Client: What surface of the target does this nanobody cover?

Consultant: Mostly strands and neighbouring loops of a lipoprotein 17-related variable surface protein from Mycoplasmopsis pulmonis. The structures and binding changes here all come from prediction, not measurement.

Client: The target sequence is MSSNNEQGKVKTFLDKIVLVQLKEASKEKVRLPSKAQAIESADVTLLGENNAELMVPNGITLTIEHIRDANEKAADDAQGSLKVKVKLVKENDSQEKVVTLLGLKKTSTE

The starting nanobody is DVQLVESGGGLVQPGGSLRLSCAASESIAGINEMAWYRQGPGEQRELVAVINSGGKTWYADSVKGRFTISRDNAKNMVYLLMSNLRPEDTAVYYCNRLDGGPWGQGTQVTVSS

Structure prediction before any mutation:
Amino acid sequence: MSSNNEQGKVKTFLDKIVLVQLKEASKEKVRLPSKAQAIESADVTLLGENNAELMVPNGITLTIEHIRDANEKAADDAQGSLKVKVKLVKENDSQEKVVTLLGLKKTSTE
Amino acid sequence: DVQLVESGGGLVQPGGSLRLSCAASESIAGINEMAWYRQGPGEQRELVAVINSGGKTWYADSVKGRFTISRDNAKNMVYLLMSNLRPEDTAVYYCNRLDGGPWGQGTQVTVSS
């Protein structure tokens, strides 16, 4: 038996995150995905089901990380999409997943 | 690459409904974010709706409450149910992976009285 309620809290919250959105206040970072500067947790809104804005629970640390694997395409300038790693940490519990960041610039569709 | 074929478009009156379908050439069960986009006359292609592998959704403000995205992984289909259509919804609609991929021909939706 384990006290999974505290350890499972990170995973449960991570599973609610559908997308991340660049905040209006961070519009100076709006660039093509291939040119995006470091996007930090303060720059994004976490979006859940049906566009619900999510708030990070007390005690959980959110980090937004860029994908650095050269063989993995993280940026698509035509779609204005950038894959980012959402990492959540509370004490010994660390969970992460890749989601798409919205709000960046895109090229014309052709 | 997954090939995607859109269908179900047509001419409808304002207030009408349409259901768009997107058939994938391969399994979509392993694809996280599937999406519908649209491109109106003289406009850039814009994101309309997203559904992830867990069935959770996101909608552009202009369509929220009127459009419903769904996916059927067993049939390799993505759908967009459009209700209460307005003239500004007139566009070619495309489905795709949110993280990128080849575009299909799209399906034309025209909302006109």
């Amino acid at each position: 038996m384990s006290s999974n309620n505290e350890q499972g809290k990170v995973k449960t919250f991570l599973d609610k995150i559908v997308l991340v959105q660049l905040k209006e206040a961070s519009k100076e970072k709006v660039r093509l995905p291939s040119k995006a500067q470091a996007i930090e947790s303060a720059d994004v809104t976490l979006l859940g089901e049906n566009n619900a804005e999510l708030m990070v629970p007390n005690g959980i640390t959110l980090t937004i990380e860029h994908i650095r694997d050269a063989n993995e395409k993280a940026a698509d300038d035509a779609q204005g999409s950038l894959k980012v790693k959402v990492k959540l940490v509370k004490e010994n519990d660390s969970q992460e997943k890749v989601v798409t960041l919205l709000g960046l610039k895109k090229t014309s569709t052709e | 690459d997954v090939q995607l074929v859109e269908s179900g478009g047509g001419l409808v009156q304002p207030g009408g409904s349409l259901r768009l379908s997107c058939a994938a050439s391969e399994s979509i069960a392993g694809i996280n974010e599937m999406a519908w986009y649209r491109q109106g006359p003289g406009e850039q292609r814009e994101l309309v709706a997203v559904i992830n592998s867990g069935g959770k959704t996101w909608y552009a403000d202009s369509v929220k409450g009127r459009f419903t995205i769904s996916r059927d992984n067993a049939k390799n289909m993505v759908y967009l149910l459009m209700s209460n259509l307005r003239p500004e919804d007139t566009a070619v609609y495309y489905c795709n992976r949110l993280d990128g991929g080849p575009w299909g021909q799209g399906t034309q939706v025209t909302v006109s009285s």

Consultant: Numbering is sequential along each chain. The binder's CDR1 meets target T100, CDR2 lies over V18, L19 and E49 to N51, and CDR3 reaches Q79, S81 and K83.

Client: What about Y to T at position 59, in CDR2, where the backbone hydrogen-bonds to target N51?

Consultant: Computed binding goes down. That bond survives, but binder K56 leaves target V18 and binder G100 loses its bond to target Q79. The ring may help position the binder.

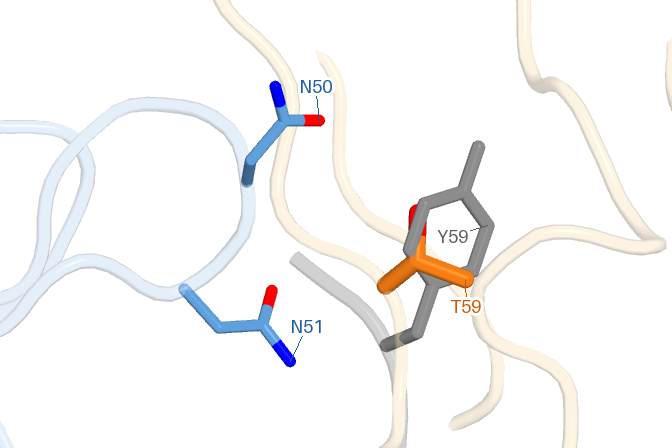
Y to T at position 59 near target N50 and N51, with the old side chain gray, the new orange and the target blue. Only one of the repeated predictions is pictured each time, with dashes for its possible hydrogen bonds; the discussion ignores those that don't recur across predictions.

Client: And E to Y at position 33, in CDR1? The glutamate hydrogen-bonds to target T100, including its backbone.

Consultant: It is predicted to destabilize the complex greatly, leaving no reliable binding mode. A bulky ring probably cannot replace the carboxylate's bonds.

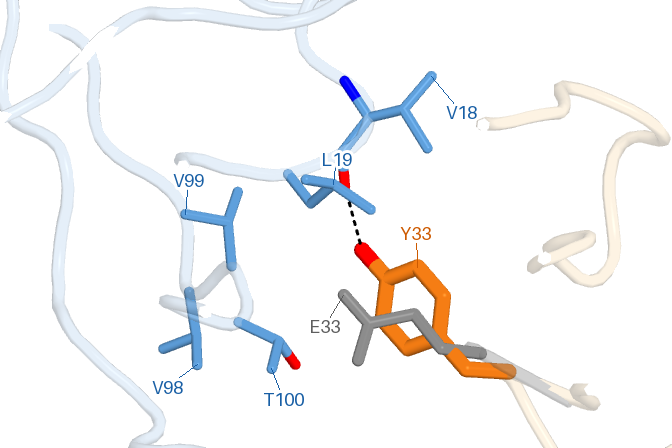
E to Y at position 33, with target V98, V99 and T100.

Client: Binder N52, in CDR2, only grazes target V18. What does N to F at position 52 do?

Consultant: Computed binding drops sharply, and the binder's placement becomes uncertain. There may be no room for a ring.

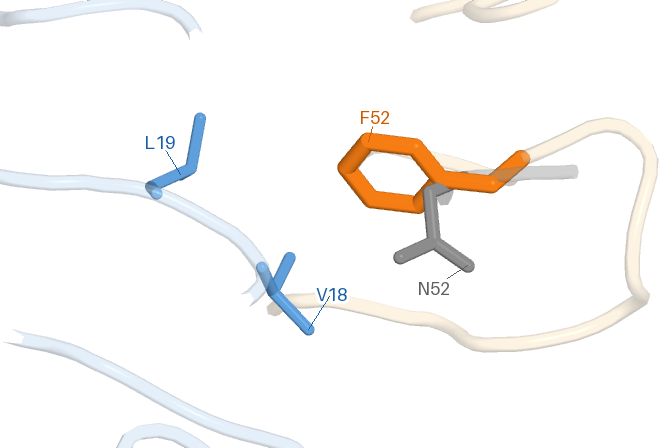
N to F at position 52, with target V18 and L19.

Client: Take G to L at position 55, Y to L at 59 and G to S at 101. The glycines skim the target, G55 at E49 and G101 at D76 and Q79, while Y59 bonds to N51.

Consultant: This mutant is predicted to destabilize the complex. Binder L55 and L59 behave like their predecessors, but S101 has no lasting contact, and backbone bonds to target Q79 and S81 disappear. No single substitution can be blamed.

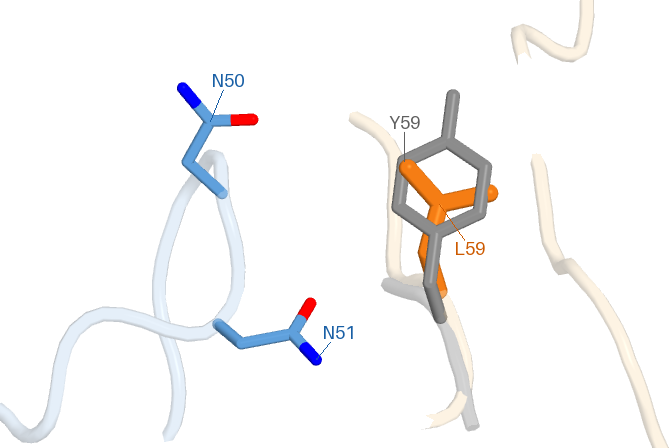
Y to L at position 59, with target N50 and N51.

Client: What about L to N at position 98, in CDR3? The leucine rests against target T100, and its backbone bonds to S81.

Consultant: Computed binding falls steeply, with no dependable arrangement of the chains. This spot likely needs nonpolar bulk.

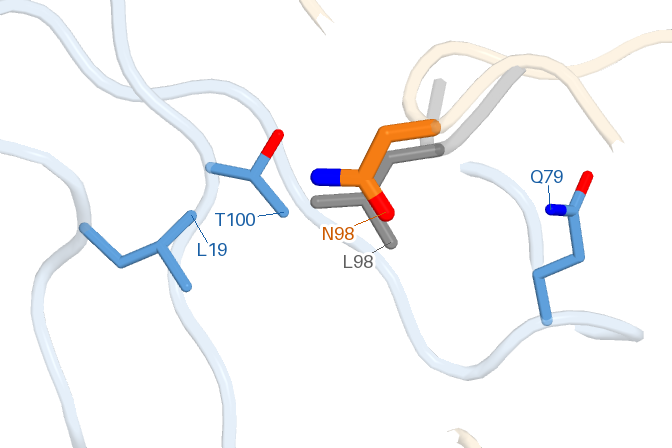
L to N at position 98, overlaid on the earlier pose, with target L19, Q79 and T100.

Client: Suppose we combine E to I at position 33, Y to R at 59 and G to R at 101, residues that meet target T100, N51 and, faintly, D76 and Q79.

Consultant: Strong destabilization is predicted, and no trustworthy structure emerges. Losing the glutamate's bonds is a plausible cause, though the arginines may contribute.

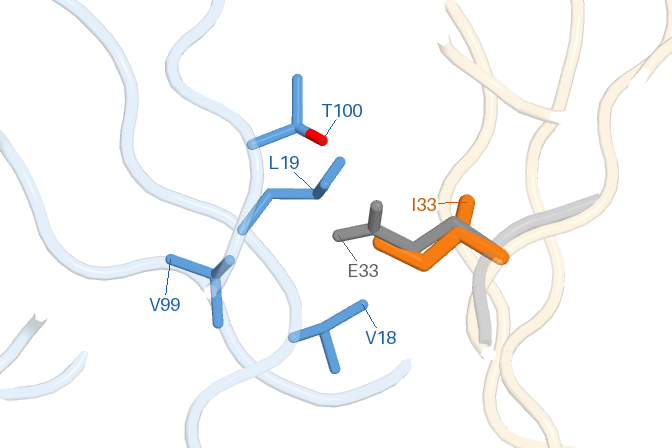
E to I at position 33, overlaid on the earlier pose, with target V99 and T100.

Client: And T to Y at position 57? This CDR2 threonine bonds to target E49 through side chain and backbone, and pairs backbones with N50.

Consultant: Down goes computed binding. Tyrosine still bonds to E49 and N50 and leans on both, but its backbone bond to E49 is gone. A compact hydroxyl side chain seems to fit better.

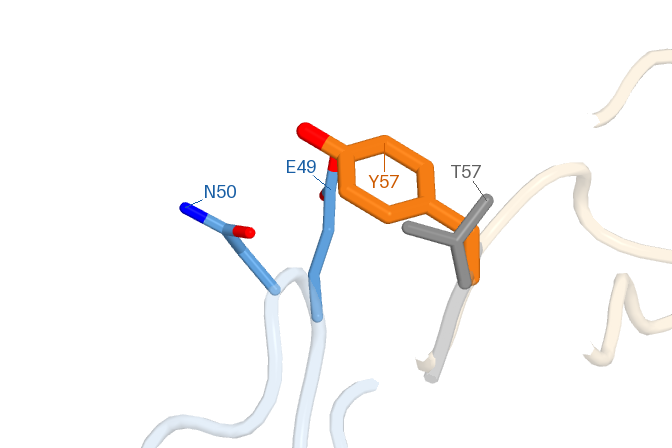
T to Y at position 57, with target E49 and N50.

Client: Consider G to Y at position 55, K to R at 56 and D to L at 99. G55 brushes target E49, K56 lies against V18 and E49, and CDR3's D99 forms a salt bridge with K83.

Consultant: Together they are predicted to stabilize the complex, making this the running best. Binder Y55 hardly engages, R56 adds target K16 and a bond to D15's backbone, and L99 spreads over target K73 to D76, S81 and K83. Broader packing may outweigh the lost salt bridge, but credit cannot be divided.

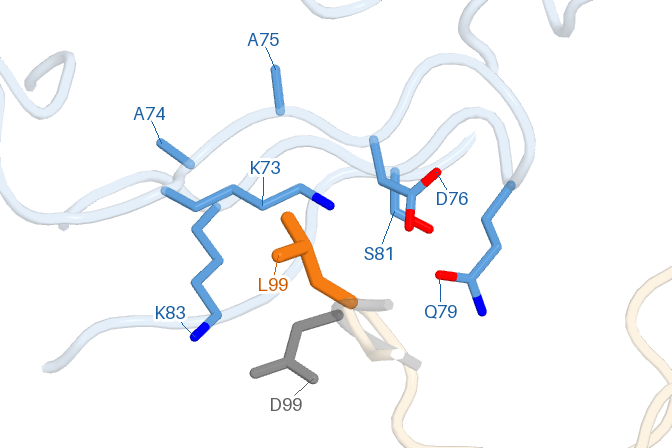
D to L at position 99, with target K73 to D76, S81 and K83.

Client: On that design, what about Y to W at position 59, L to A at 98 and G to F at 100? Their backbones bond to target N51, S81 and Q79 respectively, and L98 also touches T100.

Consultant: Computed binding goes far down. Binder W59 covers target N50 and N51, and F100 reaches K73 and K83, but A98 scarcely meets T100, and framework bonds to Q79 and K106 vanish. Shrinking residue 98 is one possible cause.

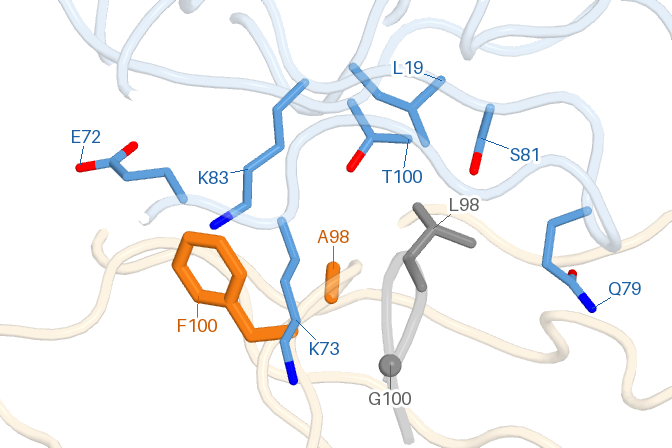
G to F at position 100 and L to A at 98, with target K73, K83 and T100.

Client: How about T to L at position 57, the threonine bonded to target E49 and N50?

Consultant: It is predicted to destabilize the complex severely. The backbone bonds remain, but leucine cannot hydrogen-bond to E49 through its side chain. Tyrosine can, which may explain its smaller penalty.

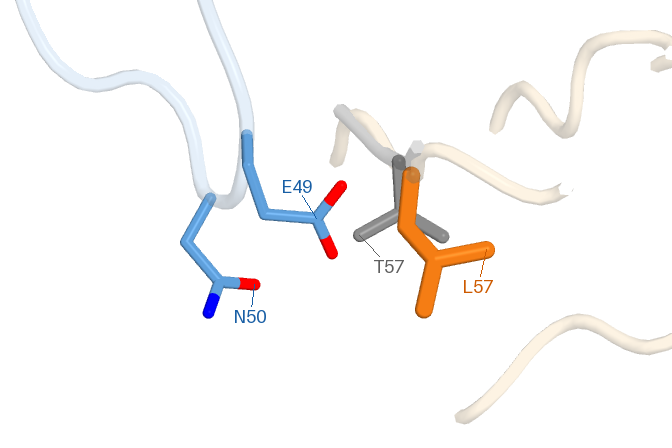
T to L at position 57, with target E49 and N50.

Client: And L to W at position 99, where leucine covers target K73 to D76, S81 and K83?

Consultant: Computed binding declines. Tryptophan touches the same residues, while binder R97 loses its backbone bond to target Q79. The extra bulk may nudge CDR3.

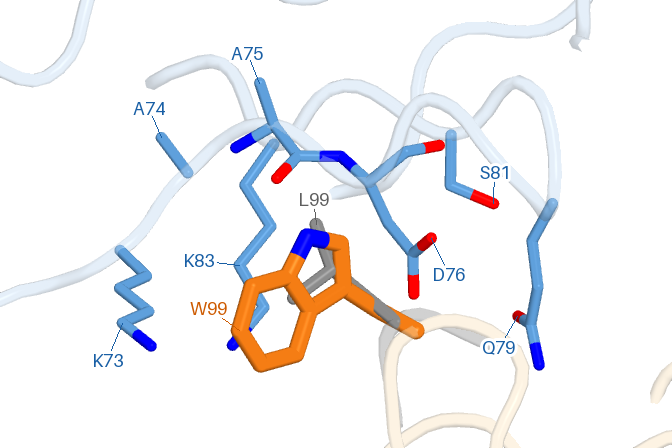
L to W at position 99, with target K73 to D76, S81 and K83.

Client: Take R to K at position 56, Y to H at 59 and G to Y at 100. R56 touches target D15, K16, V18 and E49, while the others bond to N51 and Q79.

Consultant: A large destabilization is predicted. Binder K56 lets go of target D15 and K16, H59 keeps its bond, Y100 finds no stable partner, and CDR3 loses bonds to Q79 and S81. Replacing the flexible glycine may distort that loop, though its effect is not isolated.

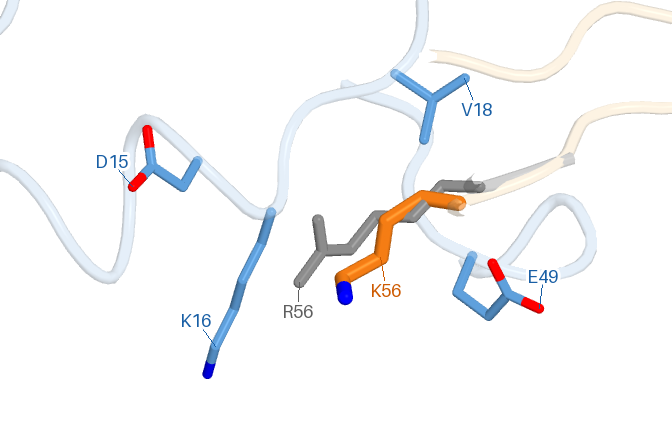
R to K at position 56, with target D15, K16, V18 and E49.

Client: What does E to Y at position 33 do in the running best, where glutamate still bonds to target T100?

Consultant: Again computed binding plunges, with no credible placement. The carboxylate appears important in both backgrounds.

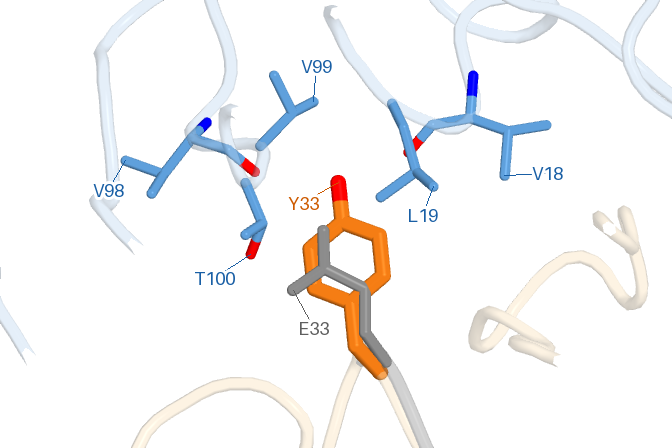
E to Y at position 33, overlaid on the earlier pose, with target V98, V99 and T100.

Client: And L to M at position 98, the leucine touching target T100 and bonded to S81?

Consultant: Computed binding goes up, and methionine joins the running best. It reaches target L19 as well as T100, probably because it is longer and more flexible while still nonpolar. The S81 bond goes and bonds to Q79 rearrange, while binder E33 gains a salt bridge with target K83 and binder N32 bonds to V98's backbone.

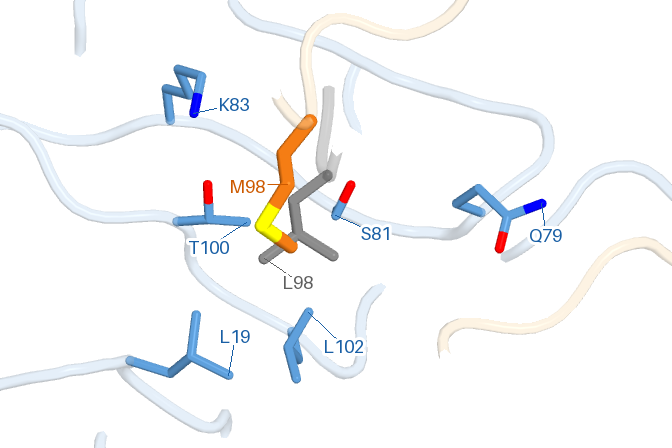
L to M at position 98, with target L19, S81, K83 and T100.

Client: What about G to L at position 101, whose backbone now bonds to target K73?

Consultant: Computed binding is essentially unchanged, so glycine stays. The leucine makes no persistent contact, and added packing by binder L99 perhaps offsets small losses elsewhere.

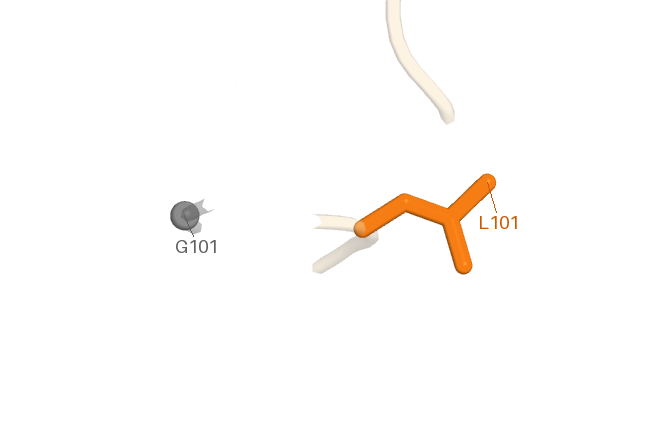
G to L at position 101, with the old binder overlaid on the new pose and no target residue near enough to draw.

Client: And R to F at position 56? The arginine lies against target D15, K16, V18 and E49 and bonds to D15's backbone.

Consultant: This is predicted to stabilize the complex, and it is kept. The ring sits on D15, K16 and E49, binder N52 now bonds to D15's backbone, and binder V50 and W58 contact target V18. Packing here seems to matter more than positive charge.

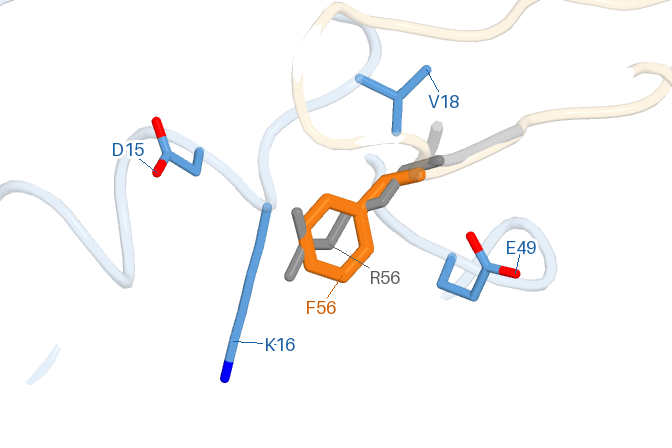
R to F at position 56, with target D15, K16, V18 and E49.

Client: Which design is best overall?

Consultant: That mutant, carrying Y55, F56, M98 and L99. Its computed binding is far above the start, with a confidently modelled interface. Its sequence is DVQLVESGGGLVQPGGSLRLSCAASESIAGINEMAWYRQGPGEQRELVAVINSGYFTWYADSVKGRFTISRDNAKNMVYLLMSNLRPEDTAVYYCNRMLGGPWGQGTQVTVSS

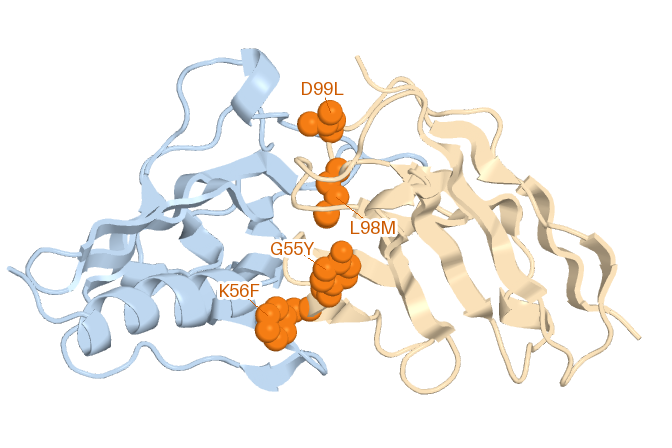
The final complex, target pale blue and binder pale orange, with side chains that differ from the start as orange spheres.

Client: So what does this target want from a binder?

Consultant: The predictions favor glutamate at 33 for target T100 and K83, threonine at 57 for E49, phenylalanine at 56 against D15, K16 and E49, and methionine at 98 across L19 and T100. Leucine at 99, which ends up touching only K83, does better than tryptophan, while Y55 has no demonstrated benefit of its own. They disfavor rings at 33 and 52, leucine or tyrosine at 57, and asparagine at 98. Keeping Y59 and G100 also looks safer, though that evidence comes mostly from combined substitutions.